Target, a VOC domain-containing protein from Entotheonella (possibly a single domain of it): MTVTVHAYISVTDLERGIAFYGQALGLSLRRRLDDDWAELDGASVPIFLLVRDRDPQSAGWTVHLDFLTDDLEASERRAREAGAELVREFQARVWGRMANMMDPFGNPFDLIEMAPGGYDRIQYPKQSG

Starting binder, a 63-residue minibinder: MHEEVKRKEKGDKIILLLKNLENGNYVVAVIDLKKKHLRLILIKGSEEEAKKIMEVAAEEYLN

Folding the sequences together gives this model.
């Protein structure tokens, strides 16, 4: 079975949206249509910026994007310098840490840092090894 | 276009491991049908890493 997964992010200004996601997360503009719509490259799915009101009318579904990072402090600082806000203190888990962020357009996203060997700290069914 | 590699379900929650057939990257989709929430964990790494992250997501979000 195959599917196509696209992530839509609502922004209030296309140029600012392209600049933010480029500066914060390293995503690059692949193509755009006028000032209404842009496709960004660099993530594991196509990410589309759509210029519209902040109205969350996407059939009532809420979408939350999680981006992995090797350096949570640096990534969070980079995102803040690009215009994001940290919503709460970093969240610690046995597998790593997470920064809950808000982009300048009111969309939440998370930055996730896996601890060295963090996968091994999760309680899985035991395997010999 | 994405291919489903693995799936876990419990009640109204579904977790999918998807492979992007155009670039070889992965997504873990965490779906809550009751709350209409979709979380996408975006993974640029190996299938082995993606499967481990899927297990982490299952521990965190299934139930």
């Amino acid at each position: 079975m195959t599917v196509t997964v696209h992530a839509y992010i609502s922004v209030t200004d296309l140029e600012r949206g392209i600049a933010f996601y480029g500066q914060a997360l390293g995503l690059s503009l692949r193509r755009r249509l006028d000032d209404d719509w842009a496709e960004l490259d660099g993530a594991s799915v196509p990410i589309f910026l759509l210029v519209r009101d902040r109205d969350p009318q996407s059939a009532g579904w809420t979408v939350h994007l999680d981006f992995l990072t090797d350096d949570l402090e640096a990534s969070e600082r980079r995102a803040r310098e690009a215009g994001a806000e940290l919503v709460r203190e970093f969240q610690a888990r046995v597998w790593g840490r997470m920064a809950n962020m808000m982009d300048p357009f009111g969309n939440p996203f998370d930055l996730i840092e896996m601890a060295p060997g963090g996968y091994d700290r999760i309680q899985y069914p035991k395997q010999s090894g | 276009m994405h291919e489903e590699v693995k799936r876990k379900e419990k009640g109204d929650k579904i977790i999918l491991l998807l492979k992007n057939l155009e670039n070889g990257n992965y997504v873990v989709a965490v779906i809550d049908l009751k709350k209409k929430h979709l979380r996408l964990i975006l993974i640029k790494g190996s299938e082995e890493e993606a499967k481990k992250i899927m297990e982490v997501a299952a521990e965190e979000y299934l139930n």

The site centres on the target strand that runs from Thr62 to Leu68. Around it lie the target's N-terminal residues Met1 to Val5, a loop from Gly42 to Pro46, the large ring of Trp61, and a patch that includes Arg93, Trp95, Tyr119 and Ile122. The starting binder pairs its fourth strand with the central target strand, meets the N-terminus and the loop with its first three strands, and lays its helix over the patch.

All structures and outcomes here come from computed models of the complex, with nothing measured. Swaps are always in the binder, and each design is built on and compared with the incumbent, the best design up to that point.

N25L is predicted to be advantageous. Leucine, on the binder's third strand, rests against target Ser44 as asparagine does, so the direct contact changes little. Nearby, binder His2 and Asn23 gain hydrogen bonds to the backbone of target Ser44 and Ala43, while binder Lys44 loses its bond to Gly42 and the helix gives up contacts with target Ile122 and Tyr124. A nonpolar side chain may help the binder settle against the loop. This design becomes the incumbent.

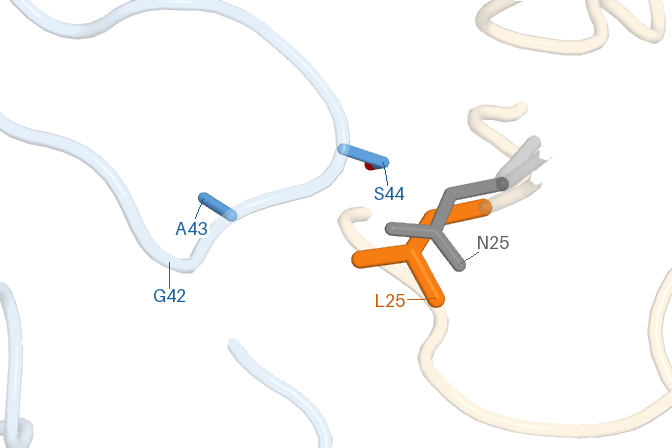
N25L beside target Gly42, Ala43 and Ser44, with the old side chain in gray, the new one in orange and target residues in blue. In every panel, a dashed line is a polar contact in that particular model; the text counts only contacts that most of the models share.

E3Y+L18Q+N20Q scores far below the incumbent. On the binder's second strand, Gln18 trades a nonpolar contact with target Val3 for a hydrogen bond to its backbone, and the longer Gln20 fails to make asparagine's bond to the backbone of target Ser44. Tyr3, on the first strand, finds no lasting partner. Binder His2 also loses its backbone links to target Val3 and Val5, suggesting a disturbed grip on the N-terminus, although no single swap can be blamed.

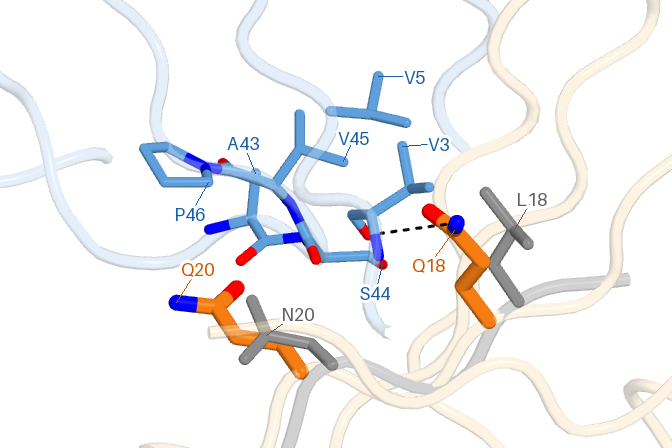
N20Q and L18Q with target Val3, Val5 and the Ala43 to Pro46 stretch.

With V56P, the binder is predicted to bind more weakly. Valine sits in the helix against target Trp95, whereas proline contacts target Tyr119 and Ile122 instead. Proline has no backbone NH to donate to the helix, so local distortion and the lost tryptophan contact are both plausible costs.

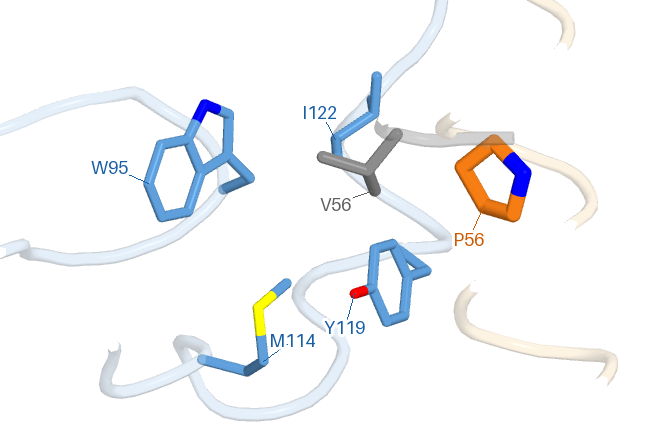
V56P among target Trp95, Met114, Tyr119 and Ile122.

L38H is predicted to be severely damaging. Leu38, on the binder's fourth strand, lies against target Trp61 and Val63 while its backbone pairs with target Thr62 and His64. With histidine there, the model cannot place the binder reliably, so no new contacts can be read. A polar ring is probably a poor fit for this hydrophobic spot.

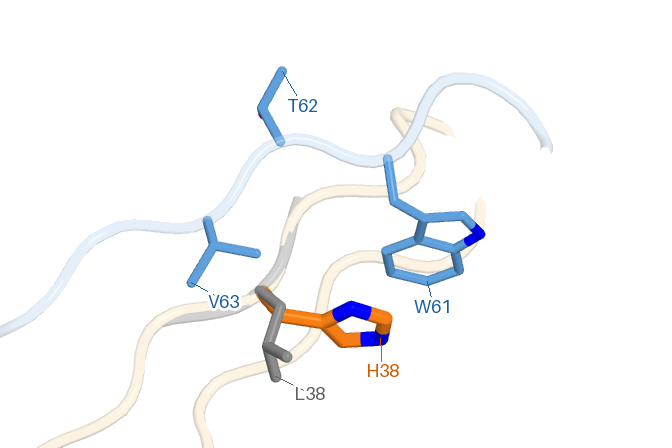
L38H, overlaid on the earlier design's pose, with target Trp61, Thr62 and Val63.

E49L scores above the incumbent. The glutamate in the binder's helix touches target Tyr119 and hydrogen-bonds to it, while the leucine only grazes target Leu68. The contacts alone do not explain the gain, though leucine favors a helix and may suit a hydrophobic neighbour better than a charged group does. The incumbent now carries N25L+E49L.

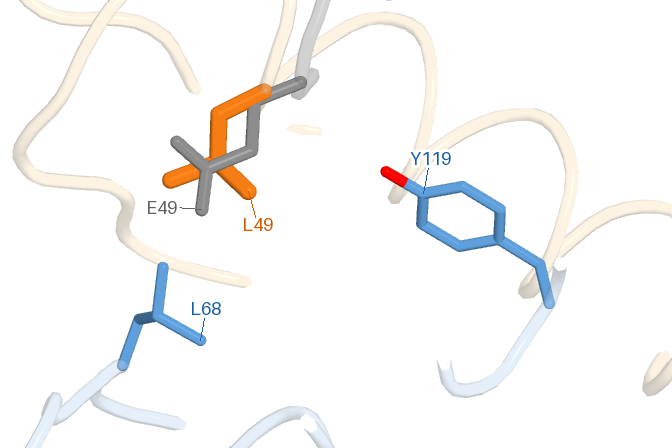
E49L near target Leu68 and Tyr119.

For R39V, the prediction is much weaker binding. Arg39 reaches from the binder's fourth strand to form salt bridges with target Asp66 and Asp110. Valine is short and uncharged, and only brushes target His64 and Asp66. Leaving the acidic pair without a partner is the likely cost, and a new salt bridge between binder Lys52 and target Asp120 does not make up for it.

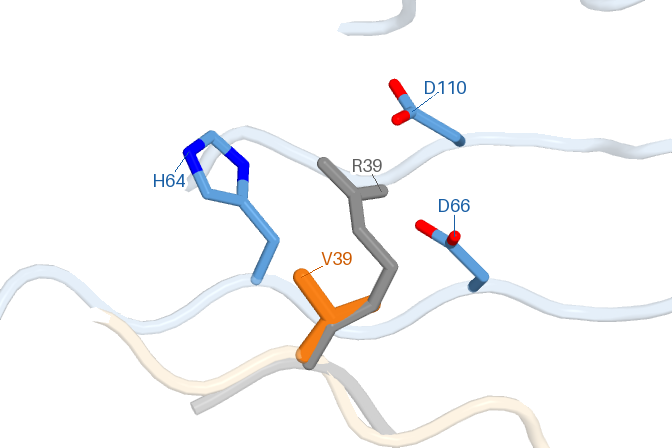
R39V facing target His64, Asp66 and Asp110.

K36F is predicted to be damaging. Lys36, at the start of the binder's fourth strand, runs along target Gly60 and Trp61 and hydrogen-bonds to the backbone of Ala59. Phenylalanine keeps the tryptophan contact and the backbone pairing with target Thr62, but loses Ala59 and Gly60. Its rigid ring apparently cannot follow the loop as a flexible chain with a polar tip can.

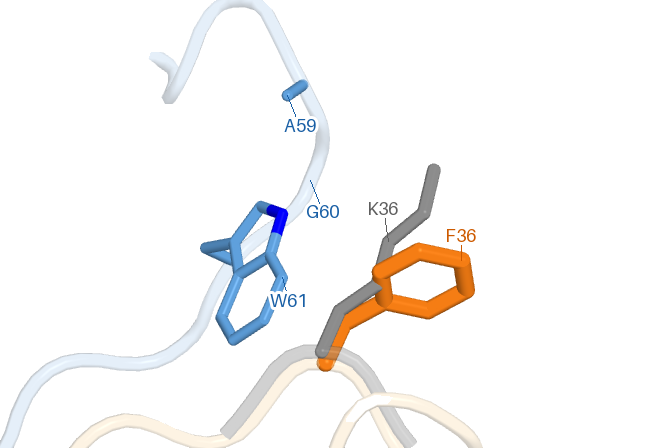
K36F alongside target Ala59, Gly60 and Trp61.

H2M scores below the incumbent. Methionine, on the binder's first strand, preserves the backbone pairing with target Val3 and the contacts with Val3, Val5 and Val45. It cannot reproduce histidine's hydrogen bonds to the backbone of target Val5 and Ser44, and binder Leu25 also slips away from target Ala43. Filling the space seems insufficient here, since the imidazole also bridges two separate stretches of the target.

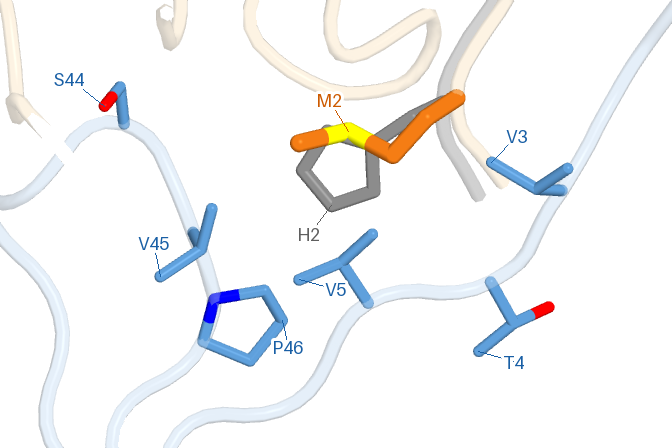
H2M between target Val3 to Val5 and Ser44 to Pro46.

The K36H design is predicted to bind more weakly than the incumbent. Like phenylalanine, histidine retains target Trp61 and the Thr62 pairing while losing the contact with Gly60 and the bond to Ala59. A polar ring thus shares the shortcoming of a nonpolar one, which points to lysine's reach and flexibility, and perhaps its charge.

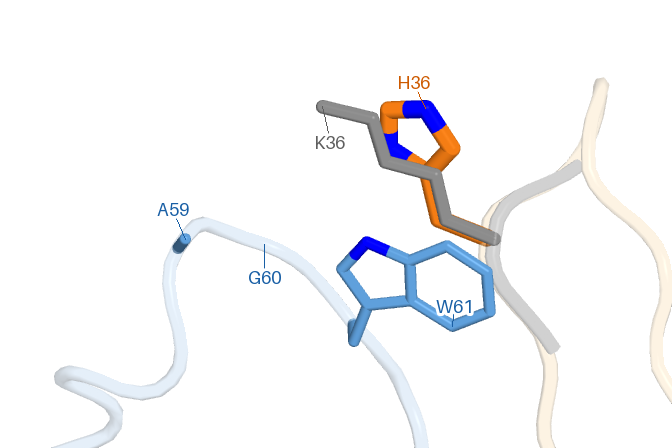
K36H with target Ala59, Gly60 and Trp61.

D32S+L38I+K52E is predicted to bind more tightly. Ile38 keeps target Trp61 and the strand pairing, and although it no longer contacts target Val63, binder Leu40 now does. Ser32, on the third strand, is as peripheral as the aspartate, and Glu52 in the helix leans on target Tyr119 as the lysine does. Binder His37 gains a hydrogen bond to target Thr62, and binder Glu55 meets Tyr119. Isoleucine's preference for strands may help, but the credit cannot be divided. All three swaps join the incumbent.

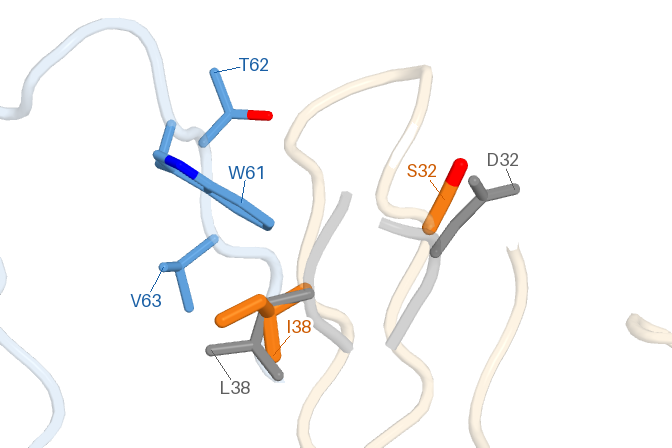
L38I and D32S by target Trp61, Thr62 and Val63.

M1Y+L42M+V56N scores well below the incumbent. Tyr1 loses the binder terminus's contact with target Thr2. Met42 keeps leucine's fourth-strand contacts, including target Val45 and Phe67, and adds Ser44 and Asp66. Asn56 still meets target Trp95, but with a polar group less suited to a helix. Elsewhere, binder Glu52 and Glu55 leave target Tyr119, and binder His37 loses its bond to Thr62. Any of the swaps could be responsible.

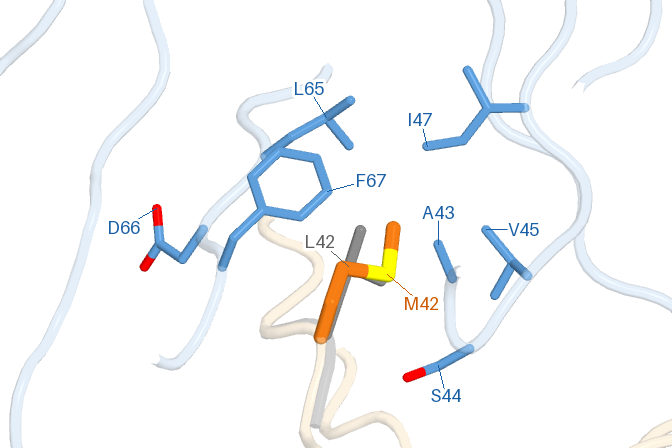
L42M surrounded by target Ser44, Val45, Ile47, Leu65, Asp66 and Phe67.

The model predicts N20L to be highly damaging. Binder Asn20 hydrogen-bonds to the backbone of target Ser44, which a leucine side chain cannot do, and the variant has no dependable docked position. The earlier glutamine also misses this bond, so the position appears to need both an amide and asparagine's particular length.

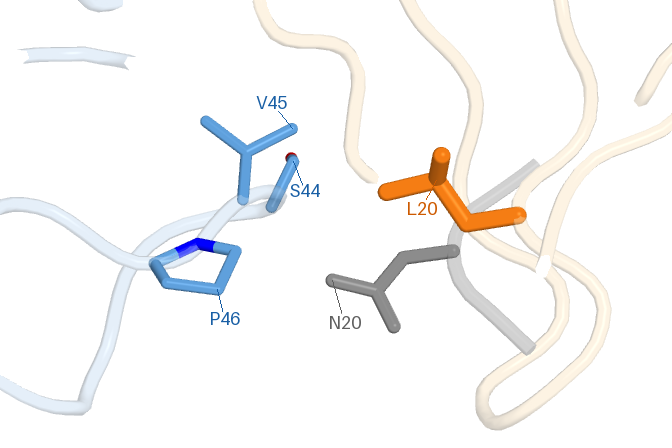
N20L next to target Ser44, Val45 and Pro46.

L25N+I38L+E52K, which restores three starting residues, is predicted to bind far more weakly. Asn25 touches target Ser44 but not Ala43, and binder Asn23 loses its bond to the Ala43 backbone. Leu38 keeps the strand pairing without the Trp61 contact, binder Leu40 loses target Val63, and Lys52 stays against target Tyr119. The result supports the earlier swaps as a group without separating them.

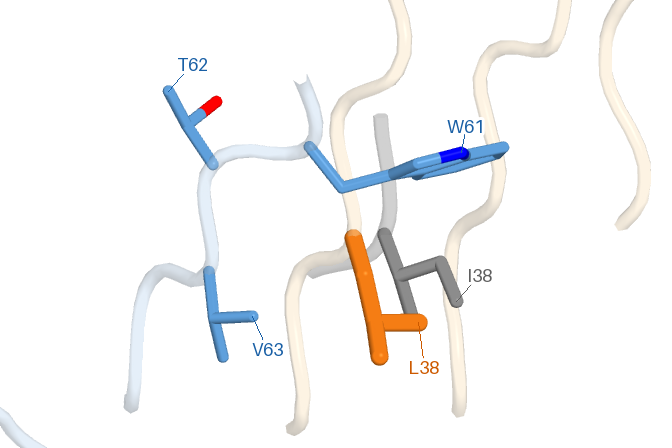
I38L with target Trp61, Thr62 and Val63.

E22D is predicted to be tolerated, scoring about level with the incumbent. Glu22, in a binder loop, forms a salt bridge with target Arg30, while the shorter aspartate has no consistent partner. The bridge probably contributes little, as is common for exposed charge pairs, though a new hydrogen bond from binder Glu60 to target Trp95 could offset its loss. The incumbent keeps Glu22.

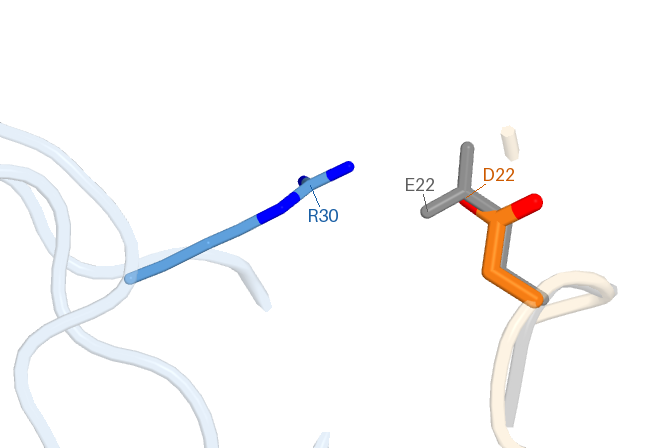
E22D and target Arg30.

I38V leaves the predicted binding essentially unchanged. Valine maintains the contact with target Trp61 and the backbone pairing with Thr62 and His64. Farther off, binder Glu60 moves from target Arg93 to Trp95. Isoleucine and valine are both nonpolar and beta-branched, and those features seem to matter more than the extra carbon. Ile38 stays.

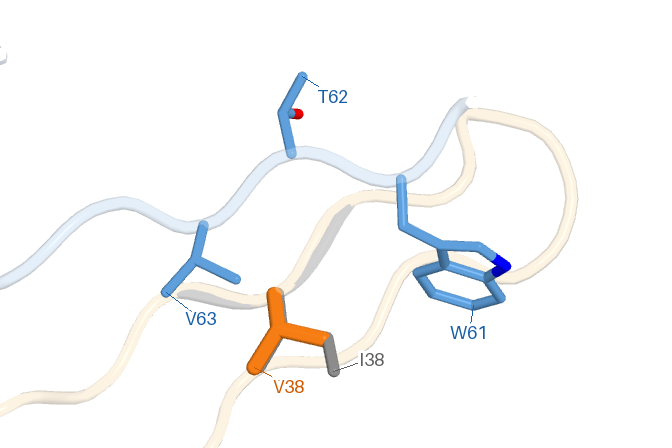
I38V against target Trp61, Thr62 and Val63.

L18R scores far below the incumbent. Arginine replaces leucine's hydrophobic contact with target Val3 by a hydrogen bond to that residue's backbone. Binder His2 loses both its contact and its backbone pairing with Val3, and binder Met1 leaves target Thr2. The earlier Gln18 design shows a similar exchange, so a polar side chain here may compete with His2 for the target backbone.

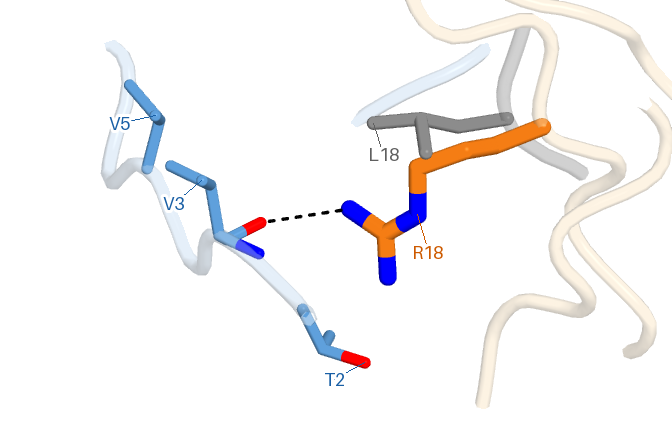
L18R near target Thr2, Val3 and Val5.

I31K+L49E+E55D is predicted to be very damaging. In the incumbent, Ile31 on the third strand lies against target Trp61, while helix residues Leu49 and Glu55 meet target Leu68 and Tyr119. The variant's placement is too uncertain to give contacts. Putting charges at two hydrophobic contacts is a plausible cause, but the shortening at position 55 may also contribute.

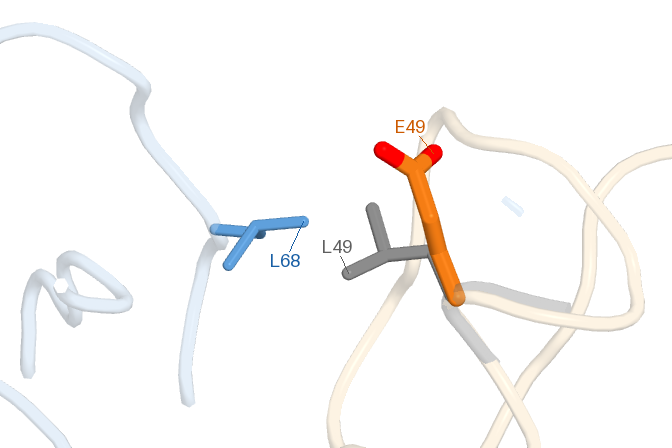
L49E, overlaid on the earlier design's pose, beside target Leu68.

I31V scores about the same as the incumbent. The smaller valine still reaches target Trp61, and no other contact changes. As at position 38, a branched nonpolar side chain of either size appears to serve the tryptophan. Ile31 is retained.

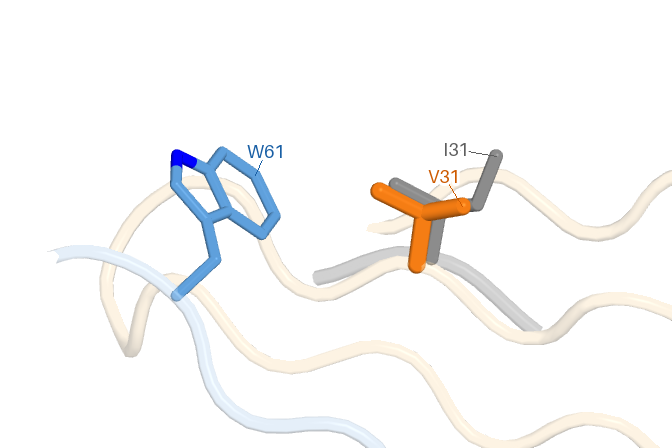
I31V beside target Trp61.

V27F+I38L+R39K is predicted to bind much more weakly. Phe27, on the third strand, adds target Val5 and Ser44 to valine's contact with Val45, but binder His2 loses Val45 and its bond to Ser44, and binder Leu18 loses target Val3, which suggests crowding. Leu38 contacts target Val63 in place of Trp61. Lys39 keeps the salt bridge to target Asp66 but misses Asp110 and His64. Each swap offers a possible explanation, and none is isolated.

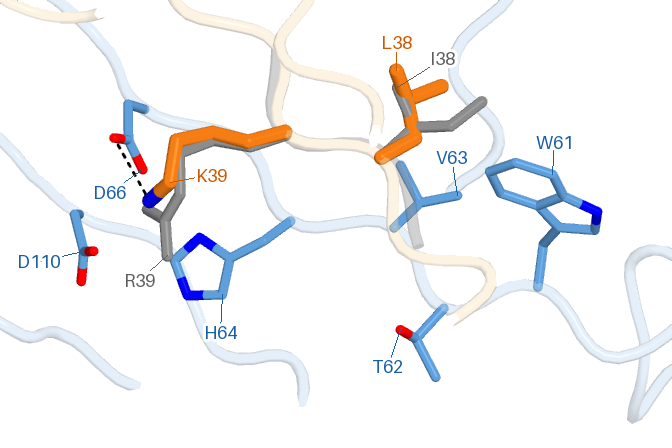
I38L and R39K with target Trp61 to His64, Asp66 and Asp110.

The best design overall is the incumbent carrying N25L+D32S+L38I+E49L+K52E. It scores far above the starting binder, and its interface is modelled with confidence.

Final binder: MHEEVKRKEKGDKIILLLKNLENGLYVVAVISLKKKHIRLILIKGSEELAKEIMEVAAEEYLN

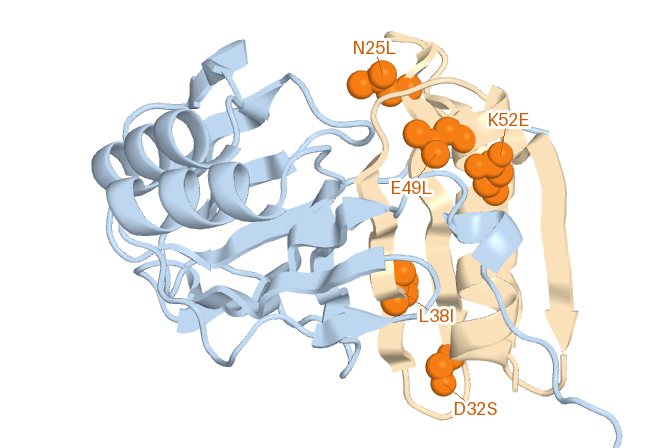
The whole final complex, with the target in pale blue, the binder in pale orange and side chains that differ from the start as orange spheres.

For this target, the predictions favor a binder strand, here positions 36 to 42, paired with target Thr62 to Leu68. Along it they prefer a long, flexible lysine at 36, isoleucine or valine at 38, and arginine at 39 to engage both target Asp66 and Asp110. Leu40 and Leu42 supply further hydrophobic contact, though neither is varied alone. Isoleucine or valine at binder position 31 also suits target Trp61.

At the target's N-terminus and Ser44 loop, the models favor binder His2 and Asn20 for hydrogen bonds to the target backbone, with Leu18 against Val3 and Leu25 against Ala43 and Ser44. In the binder's helix, they favor Leu49 near target Leu68 and Val56 against Trp95. Ser32 and Glu52 are supported only as part of a combined change, and the salt bridge from binder Glu22 looks dispensable.

The predictions argue against polar side chains at binder positions 18 and 38, the rings tried at 36, proline at 56, and swaps that remove the hydrogen bonds at 2 and 20 or the charge at 39. Bulk at 27 and charge at 31 are also suspect, on the weaker evidence of combined swaps.